# Designing a nanobody against CyaY

The target was CyaY from Betaproteobacteria, a bacterial relative of frataxin involved in iron-sulfur cluster assembly. The binding site lay mainly across its β-strands and adjoining loops, where hydrophobic and aromatic side chains were mixed with polar and charged ones.

Target sequence: MLPDNLSMRAASPAGVVPVPISMNDRDFLLASQTVLDTVRDAFDDSGLGDALLTGNVLTLEFDDGSQIIVNRHEASQEVWVAARAGGFHFRQQDGVWRDTRDQAELMERLAGLISGQAGERFSF

Starting nanobody (VHH): QLQLVESGGGLVQAGGSLRLSCTASGSAELMGWFRQGPGKEREFVAVIWVEEGDAYYVDSVKGRFTISRDNAKNTLYLQMNSLKSEDTAVYYCAAQSYYENEFSYWGKGTRVTVSS

Co-folded model of the target and the binder:
């Protein structure tokens, strides 16, 4: 009952008629860029490591050489995070980026992942 | 319960190549290779979103390592080229199921030793 359907994203509507670039596509690009810029600046200001933003991929490198990768995935209109703890997808719902599985807020989840990998508290 | 079995580790000269394999007993959303060098914590080396095929690498292996997957065989690969002594580690296959947000499944590891 608590469904496996989230795990079956490949079964999303195949064959959907292509839609021209819309206001939602432009909204995604702006909102996702804002996320990447905000995370980069906050991580750099924290002194916990070095952030590098190249195209769609933000890499947060910690002092021990470990990384968190934050990527905007245009085809799915999601922000993807890969960290020591695991991988996460976020979609924007009414101006808020929510984990596609458990609805956690992106910035809260990411602060927790950063704190865990840094071994010290990080908040935005 | 997802089981992961690694193979392909061994001793190789610096500059050489090695291919690791990991066979999974079931489906996963995210799979990756992690490594643990002497005195270090286990960290990912490369990860792949299984269904989408998107792969990410730590900077120290970009251009040298390639993660890939044979979906028909349910097998994850790590092609390691231009190996350096710094790549010496125990390499682990790891997976995250569709029901969890964490890497919950791990193989027992396969040792890679790069000699000069």

Every structure and binding outcome here was computed, and none was measured. Numbering is sequential along each chain and follows no antibody scheme. Target residues are marked as such, and all others belong to the binder.

In the starting model, binder W49 rested against target W80, G87 and H89, while F44 and Y56 met target I69. In CDR3, the third antigen-binding loop, Q96, N101 and F103 lay along target A85 to F88. Salt bridges joined E29 to target R101, and E41 and E43 to target R84. Each variant was made from the running best and compared with it.

## 1. W49F + N101G

With W49F + N101G, predicted binding was much weaker than for the starting design. W49 had lain against target W80, G87 and H89, while N101 had contacted target F88 and hydrogen-bonded to target D102. The variant could not be placed reliably on the target. Both substitutions removed contacting atoms, so neither could be blamed alone, and the starting design was kept.

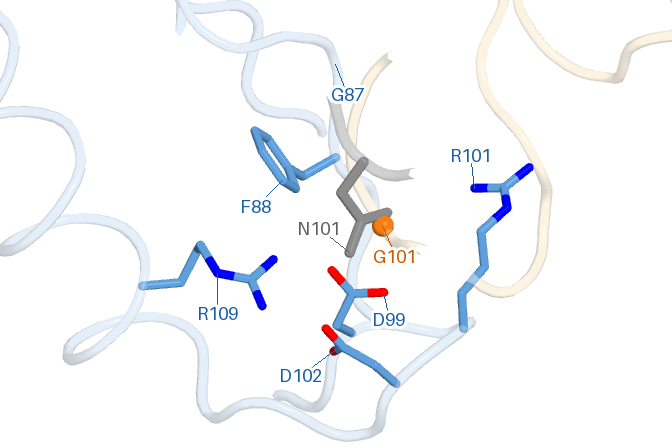
Binder N101G near target F88, R101 and D102, with the old side chain in gray, the new one in orange and target residues in blue. These views use one predicted model apiece and draw its polar contacts as dashes; a bond that most other predictions lack is treated as absent in the text.

## 2. S97G

S97G, in CDR3, was predicted to be beneficial and gave a new running best. Serine had made no consistent target contact, and glycine only grazed target R101, but F103 gained packing against target A85. Glycine allows backbone shapes that other residues resist, which may have helped the loop settle.

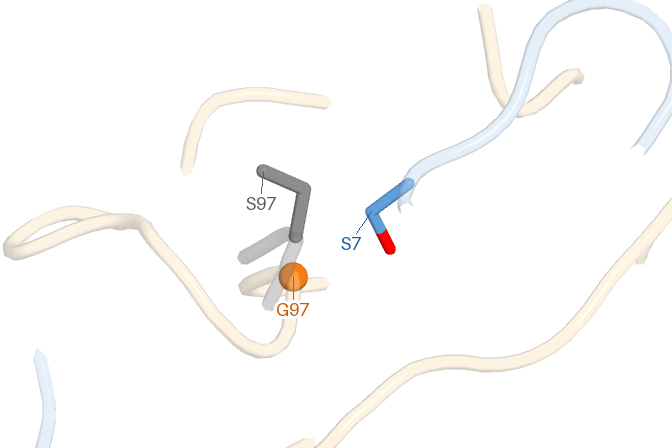
Binder S97G, shown with target S7.

## 3. Y56F + Y99T

Predicted binding improved with Y56F + Y99T, and both were carried forward. Without its hydroxyl, residue 56 lost its hydrogen bond and packing with target N71 and sat against the hydrophobic target V57 and I69. T99 lightly brushed target R101, whereas Y99 had lacked a regular partner. Among other shifts, E29 gained a hydrogen bond to target H89 and D54 lost one to target H73. The benefit could not be assigned to either substitution.

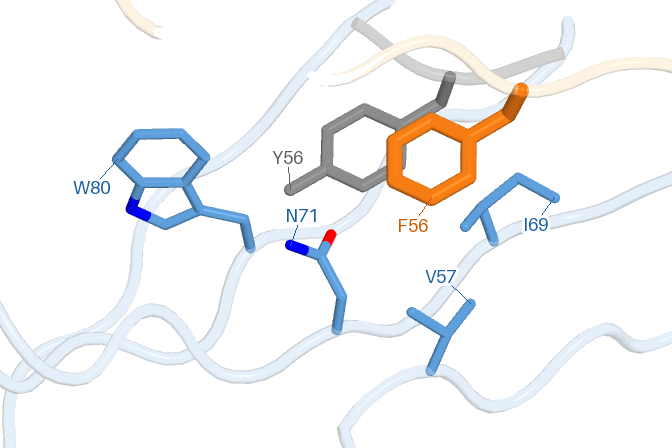
Binder Y56F beside target V57, I69, N71 and W80.

## 4. E29A

E29A, in CDR1, was predicted to destabilize the complex greatly. Glutamate had formed a salt bridge with target R101 and had both packed against and hydrogen-bonded to target H89. With alanine, no dependable binding arrangement emerged. A methyl group was probably too short to reach this part of the target.

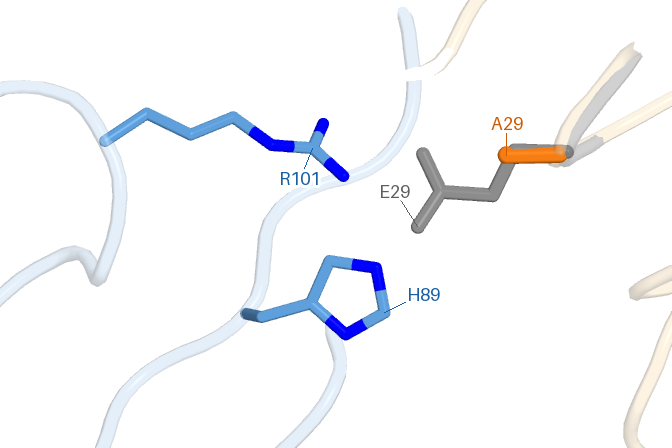
Binder E29A near target H89 and R101, with the variant overlaid on the earlier design's pose.

## 5. W49F

On its own, W49F sharply reduced predicted binding. Tryptophan had spanned target W80, G87 and H89, and the phenylalanine variant had no trustworthy placement. An aromatic ring alone seemed insufficient, suggesting that this patch needed the breadth or shape of the indole.

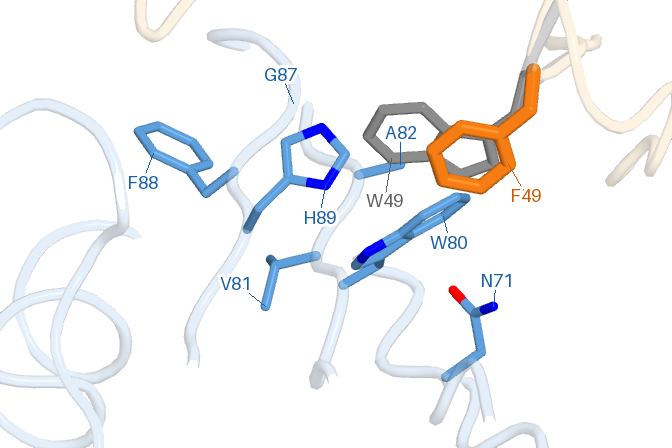
Binder W49F, superposed on the earlier design's pose, among target W80, G87, F88 and H89.

## 6. F103Y

F103Y was predicted to be strongly deleterious. Tyrosine still lay against target A85 and G86 and also reached target R84, but the backbone hydrogen bond to target A85 disappeared. E43 lost packing with target S66, as did F44 with target A83. The added hydroxyl may have disturbed how the neighboring framework sat on the target.

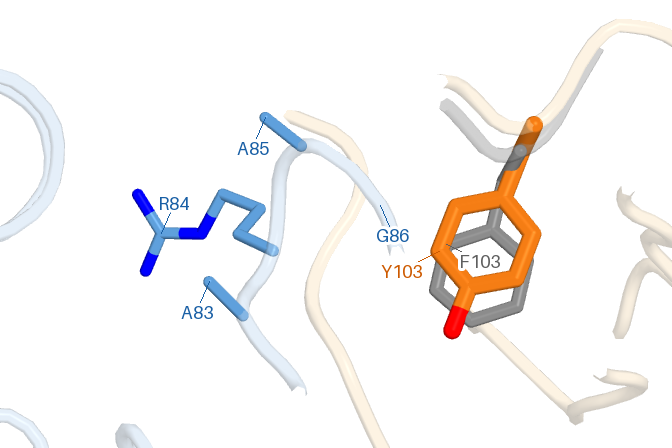
Binder F103Y alongside target A83, R84, A85 and G86.

## 7. D54Q

D54Q, in the CDR2 region, was expected to reduce affinity. Aspartate had only skimmed target H73, and glutamine made similarly faint contact with target V57 and N71. The clearer losses lay elsewhere: the E29 hydrogen bond to target H89, and the packing of E43 and V58 against target S66 and Q67, respectively. The longer, uncharged side chain may have shifted the binder.

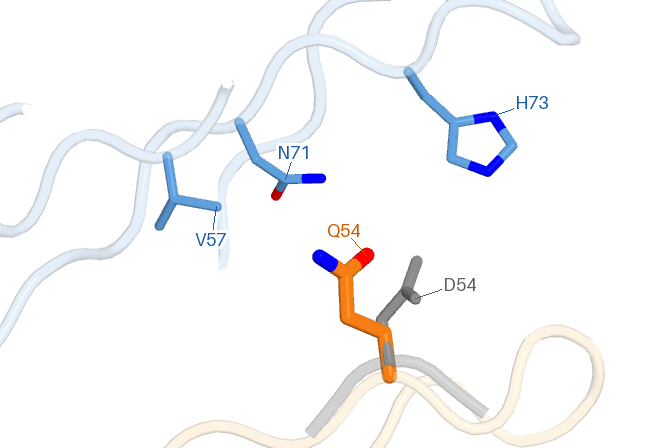
Binder D54Q with target V57, N71 and H73.

## 8. N101Q

N101Q left predicted binding essentially unchanged, so the running best kept asparagine. Glutamine preserved the packing against target F88 and R101 and the hydrogen bond to target D99, though not the one to target R101. F56 also gained contact with target N71. A slightly longer amide apparently suited this partly polar site about equally well.

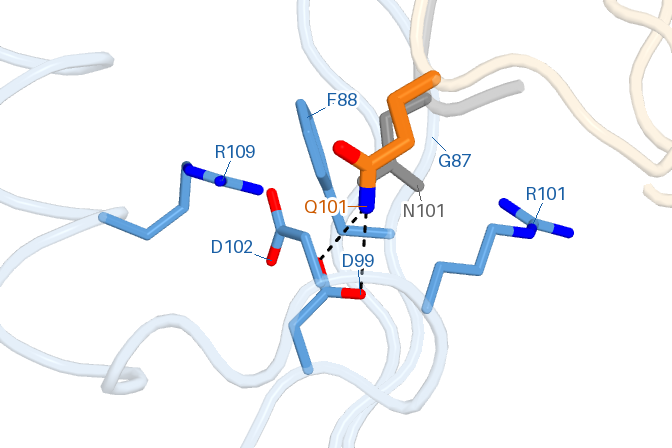
Binder N101Q near target F88, D99, R101 and D102.

## 9. T99R + F103Y

For T99R + F103Y, predicted binding was far weaker. R99 lost threonine's slight contact with target R101, and both E41 and E43 lost their salt bridges to target R84. This time Y103 kept the backbone hydrogen bond to target A85, so preserving that bond was not enough. Since F103Y had been deleterious alone, any additional cost of arginine was unclear.

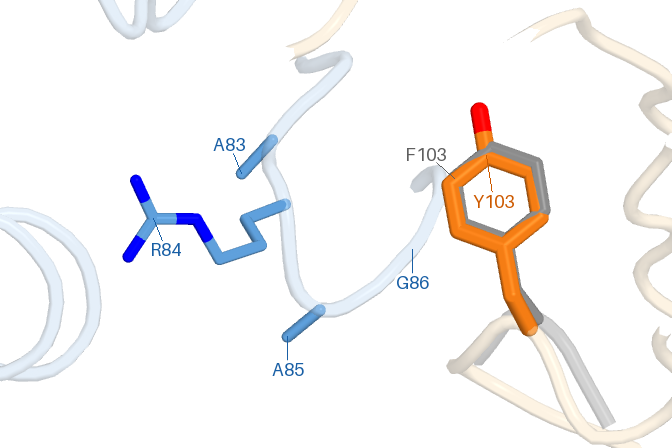
Binder F103Y next to target A83 through G86.

## 10. N101F

N101F was predicted to destabilize the complex severely. Asparagine had combined packing against target F88 and R101 with hydrogen bonds to target D99 and R101. The variant's position on the target was uncertain. A bulky ring unable to make those bonds was probably a poor match for the charged target loop.

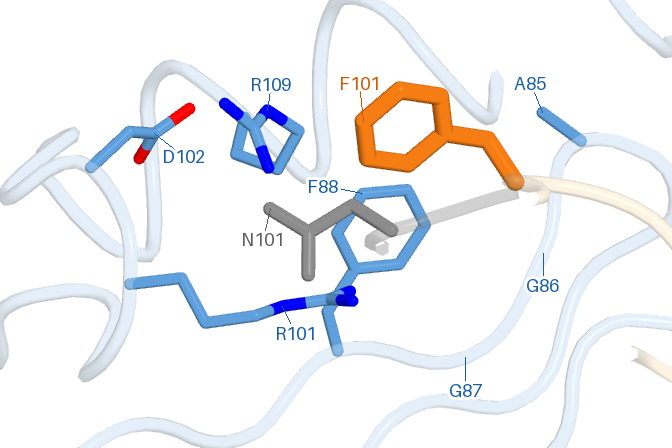
Binder N101F among target F88, R101, D102 and R109.

## 11. F56W + Y98W

Together, F56W + Y98W were expected to reduce affinity greatly. F56 had rested on target V57 and I69, and Y98 had made a backbone hydrogen bond with target R101. No reliable complex was obtained. Either larger ring might have crowded the interface, but their effects could not be separated.

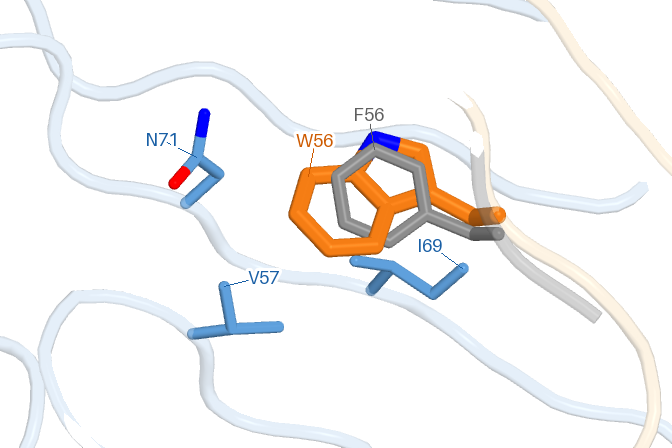
Binder F56W beside target V57, I69 and N71.

## 12. N101I

Predicted binding was greatly reduced by N101I. Asparagine's packing and its hydrogen bonds to target D99 and R101 gave way to glancing contacts with target G86, F88, R101, D102 and R109. New packing of D54 against target W80 and F56 against target N71 did not compensate. Alongside the glutamine and phenylalanine results, this suggested a need for a polar, hydrogen-bonding side chain.

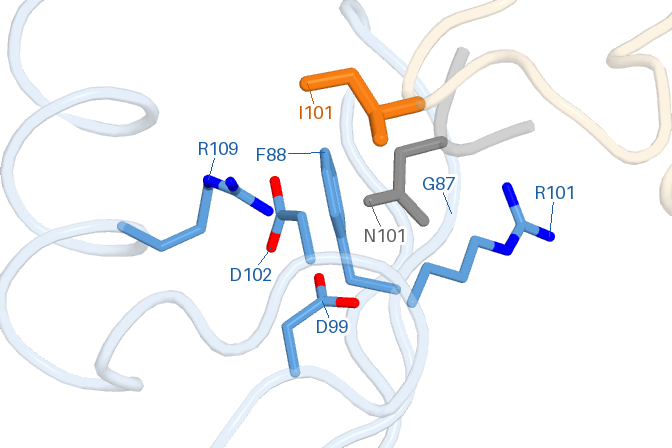
Binder N101I with target F88, D99, R101, D102 and R109.

## 13. F56H + Q96A

The pair F56H + Q96A was predicted to be highly deleterious. Histidine put a more polar ring where F56 had met target V57 and I69, while alanine removed the amide that had hydrogen-bonded to the backbone of target G87. Either could have mattered, and the modelled complex was too uncertain to show new contacts.

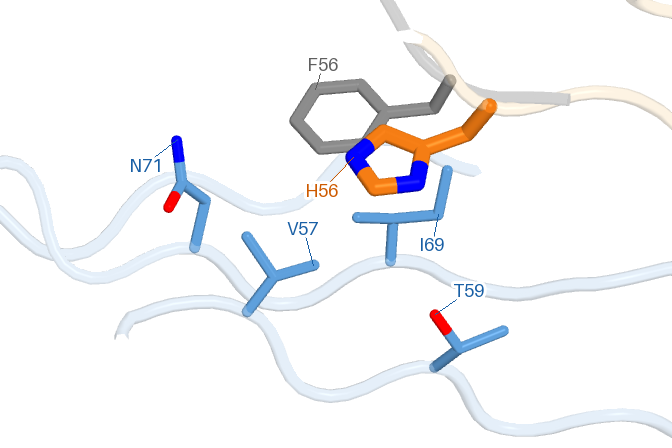
Binder F56H near target V57, T59, I69 and N71.

## 14. L30A + F56Y

L30A + F56Y made predicted binding much weaker. L30 had made only marginal contact with target G86 and G87, F56 had lain on target V57 and I69, and the variant found no convincing orientation. The contacts did not explain so large a loss, since earlier designs had accommodated Y56. Leucine may have supported the binder's own loops, but L30A was not tested alone.

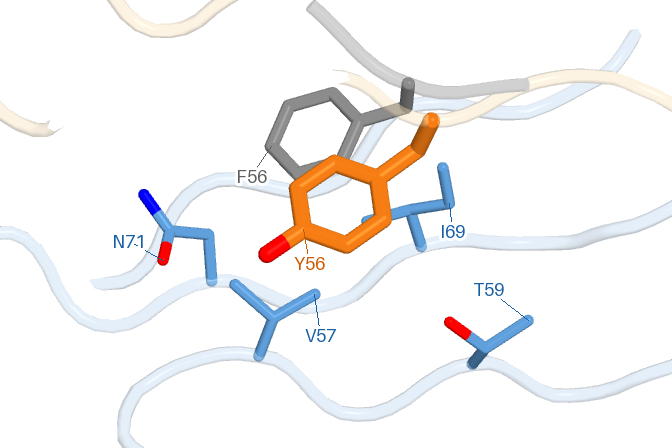
Binder F56Y with target V57, T59, I69 and N71.

## 15. E29Y

E29Y was expected to enhance affinity greatly, and this variant became the running best. Tyrosine gave up glutamate's contacts with target H89 and replaced the salt bridge to target R101 with packing against the same arginine. Elsewhere, D54 gained a hydrogen bond to target H73 and packing with target W80, and F44 exchanged target Q67 for target A82. E52 lost its packing with target H73, as did F56 with target V57.

Aromatic rings can lie favorably against arginine's flat guanidinium group. Taken with E29A, the result suggested that position 29 needed substantial contact with target R101 more than a negative charge.

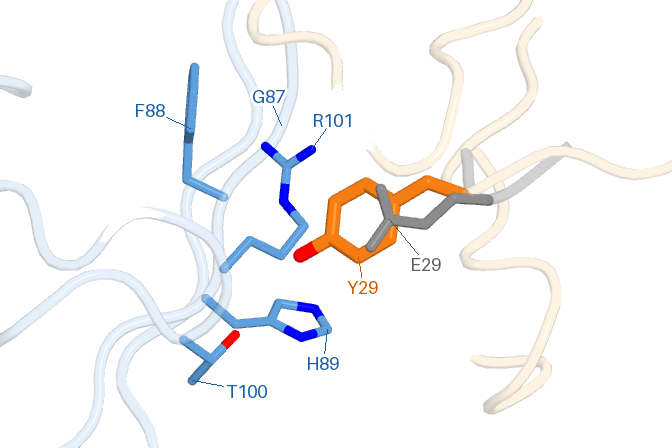
Binder E29Y near target H89, T100 and R101, with the old binder overlaid on the new pose.

## 16. W49R + N101E

W49R + N101E was predicted to destabilize the complex markedly. In the running best, W49 had contacted target W80, G87, F88 and H89, while N101 had met target F88 and hydrogen-bonded to target R101 and D102. The variant could not be positioned with confidence. Arginine may have fitted the aromatic patch poorly, or glutamate may have been repelled by target D102.

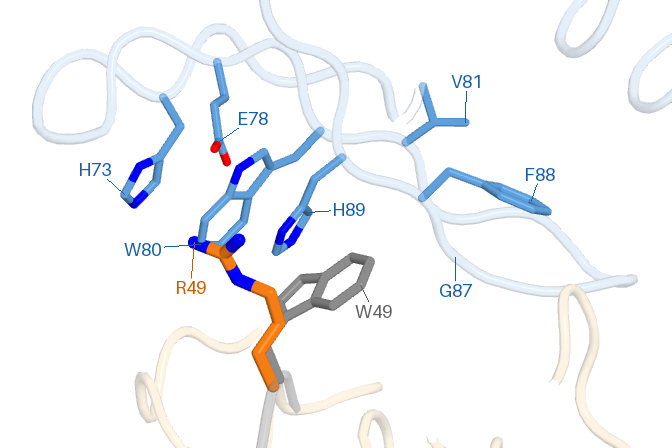
Binder W49R, placed on the earlier design's pose, with target W80, G87, F88 and H89.

## 17. W49I

With W49I, predicted binding fell steeply. No credible arrangement replaced the one in which tryptophan had covered target W80, G87, F88 and H89. Like phenylalanine, isoleucine is hydrophobic but smaller than tryptophan, which strengthened the inference that a broad, flat ring system mattered here.

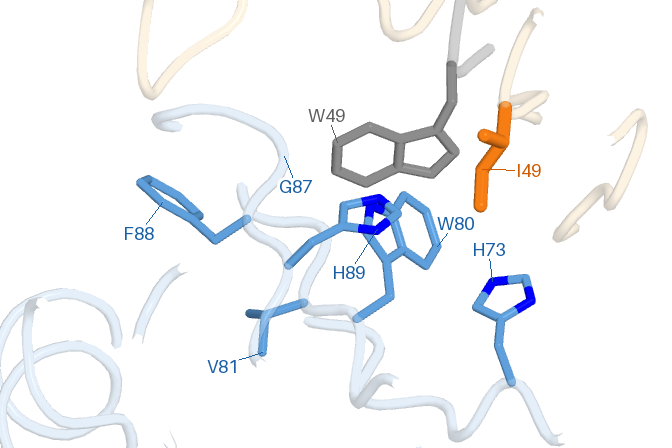
Binder W49I among target H73, W80, G87, F88 and H89.

## 18. E52M + N101W

A large reduction in affinity was expected for E52M + N101W. E52 had leaned on target W80, and N101 had hydrogen-bonded to target R101 and D102. The variant's binding geometry was unresolved. The loss agreed with the other hydrophobic replacements at position 101, although methionine may also have contributed.

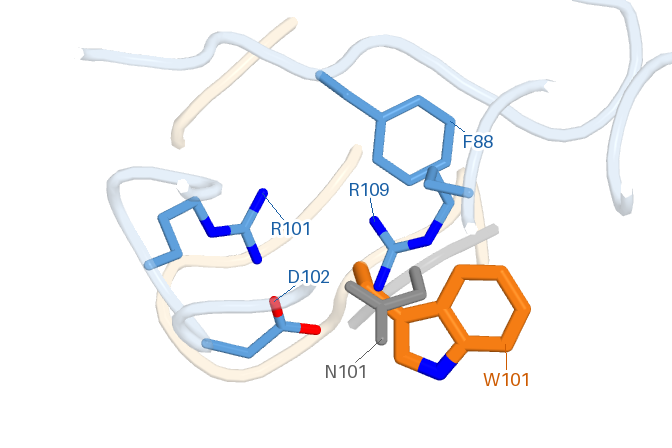
Binder N101W beside target F88, R101, D102 and R109.

## 19. F56M

F56M was predicted to be roughly neutral, and phenylalanine was retained. Methionine kept the contacts with target I69, N71 and W80, losing the one with target A82. A flexible nonpolar chain could apparently do much the same job as the ring.

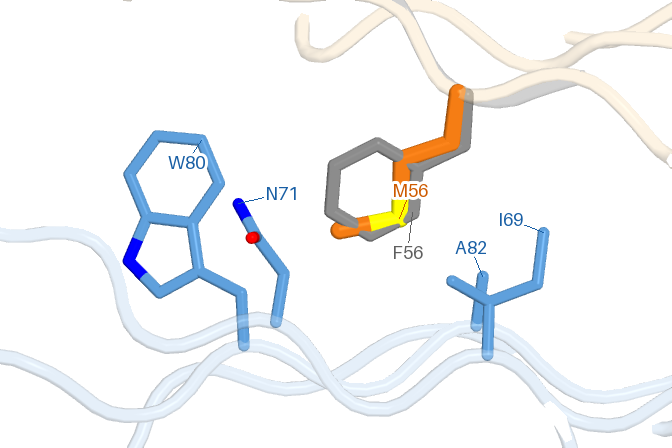
Binder F56M near target I69, N71, W80 and A82.

## The overall best design

The best design was variant 15, carrying E29Y + Y56F + S97G + Y99T. Its predicted binding was much stronger than that of the starting nanobody, and its interface was modelled with confidence.

Final sequence: QLQLVESGGGLVQAGGSLRLSCTASGSAYLMGWFRQGPGKEREFVAVIWVEEGDAFYVDSVKGRFTISRDNAKNTLYLQMNSLKSEDTAVYYCAAQGYTENEFSYWGKGTRVTVSS

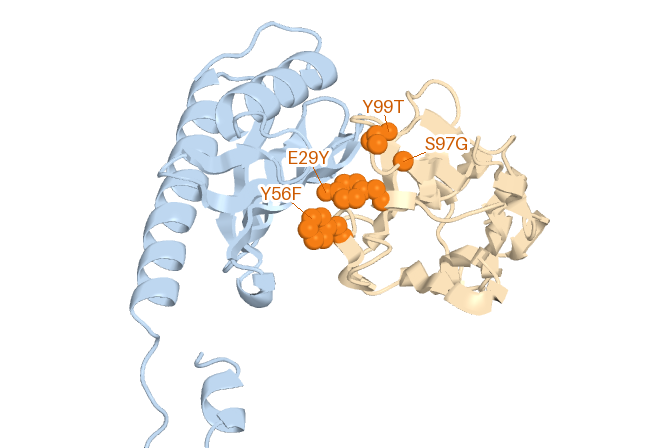
The whole final complex, with the target in pale blue, the binder in pale orange and side chains that differ from the start as orange spheres.

## What this target wants from a binder

The predictions favored tryptophan at binder position 49 against target W80, G87, F88 and H89, and tyrosine at 29 against target R101. At 101 they favored a neutral amide, asparagine or glutamine, able to contact target F88 while hydrogen-bonding to the nearby charged loop. At 103 they preferred phenylalanine, lying along target A85 and G86.

Position 56 accepted either phenylalanine or methionine over target I69. Aspartate was preferred to glutamine at 54, near target H73, and glycine to serine at 97, perhaps for loop shape. Threonine at 99 was favored only as part of a pair. The best model also retained the E41 salt bridge to target R84, F44 against target I69 and the Q96 hydrogen bond to target G87, though none was tested in isolation.

The predictions argued against smaller side chains at 49, alanine at 29, hydrophobic replacements at 101 and an added hydroxyl at 103. Overall, they favored broad rings where the target offered flat surfaces and compact polar groups where it offered hydrogen bonds.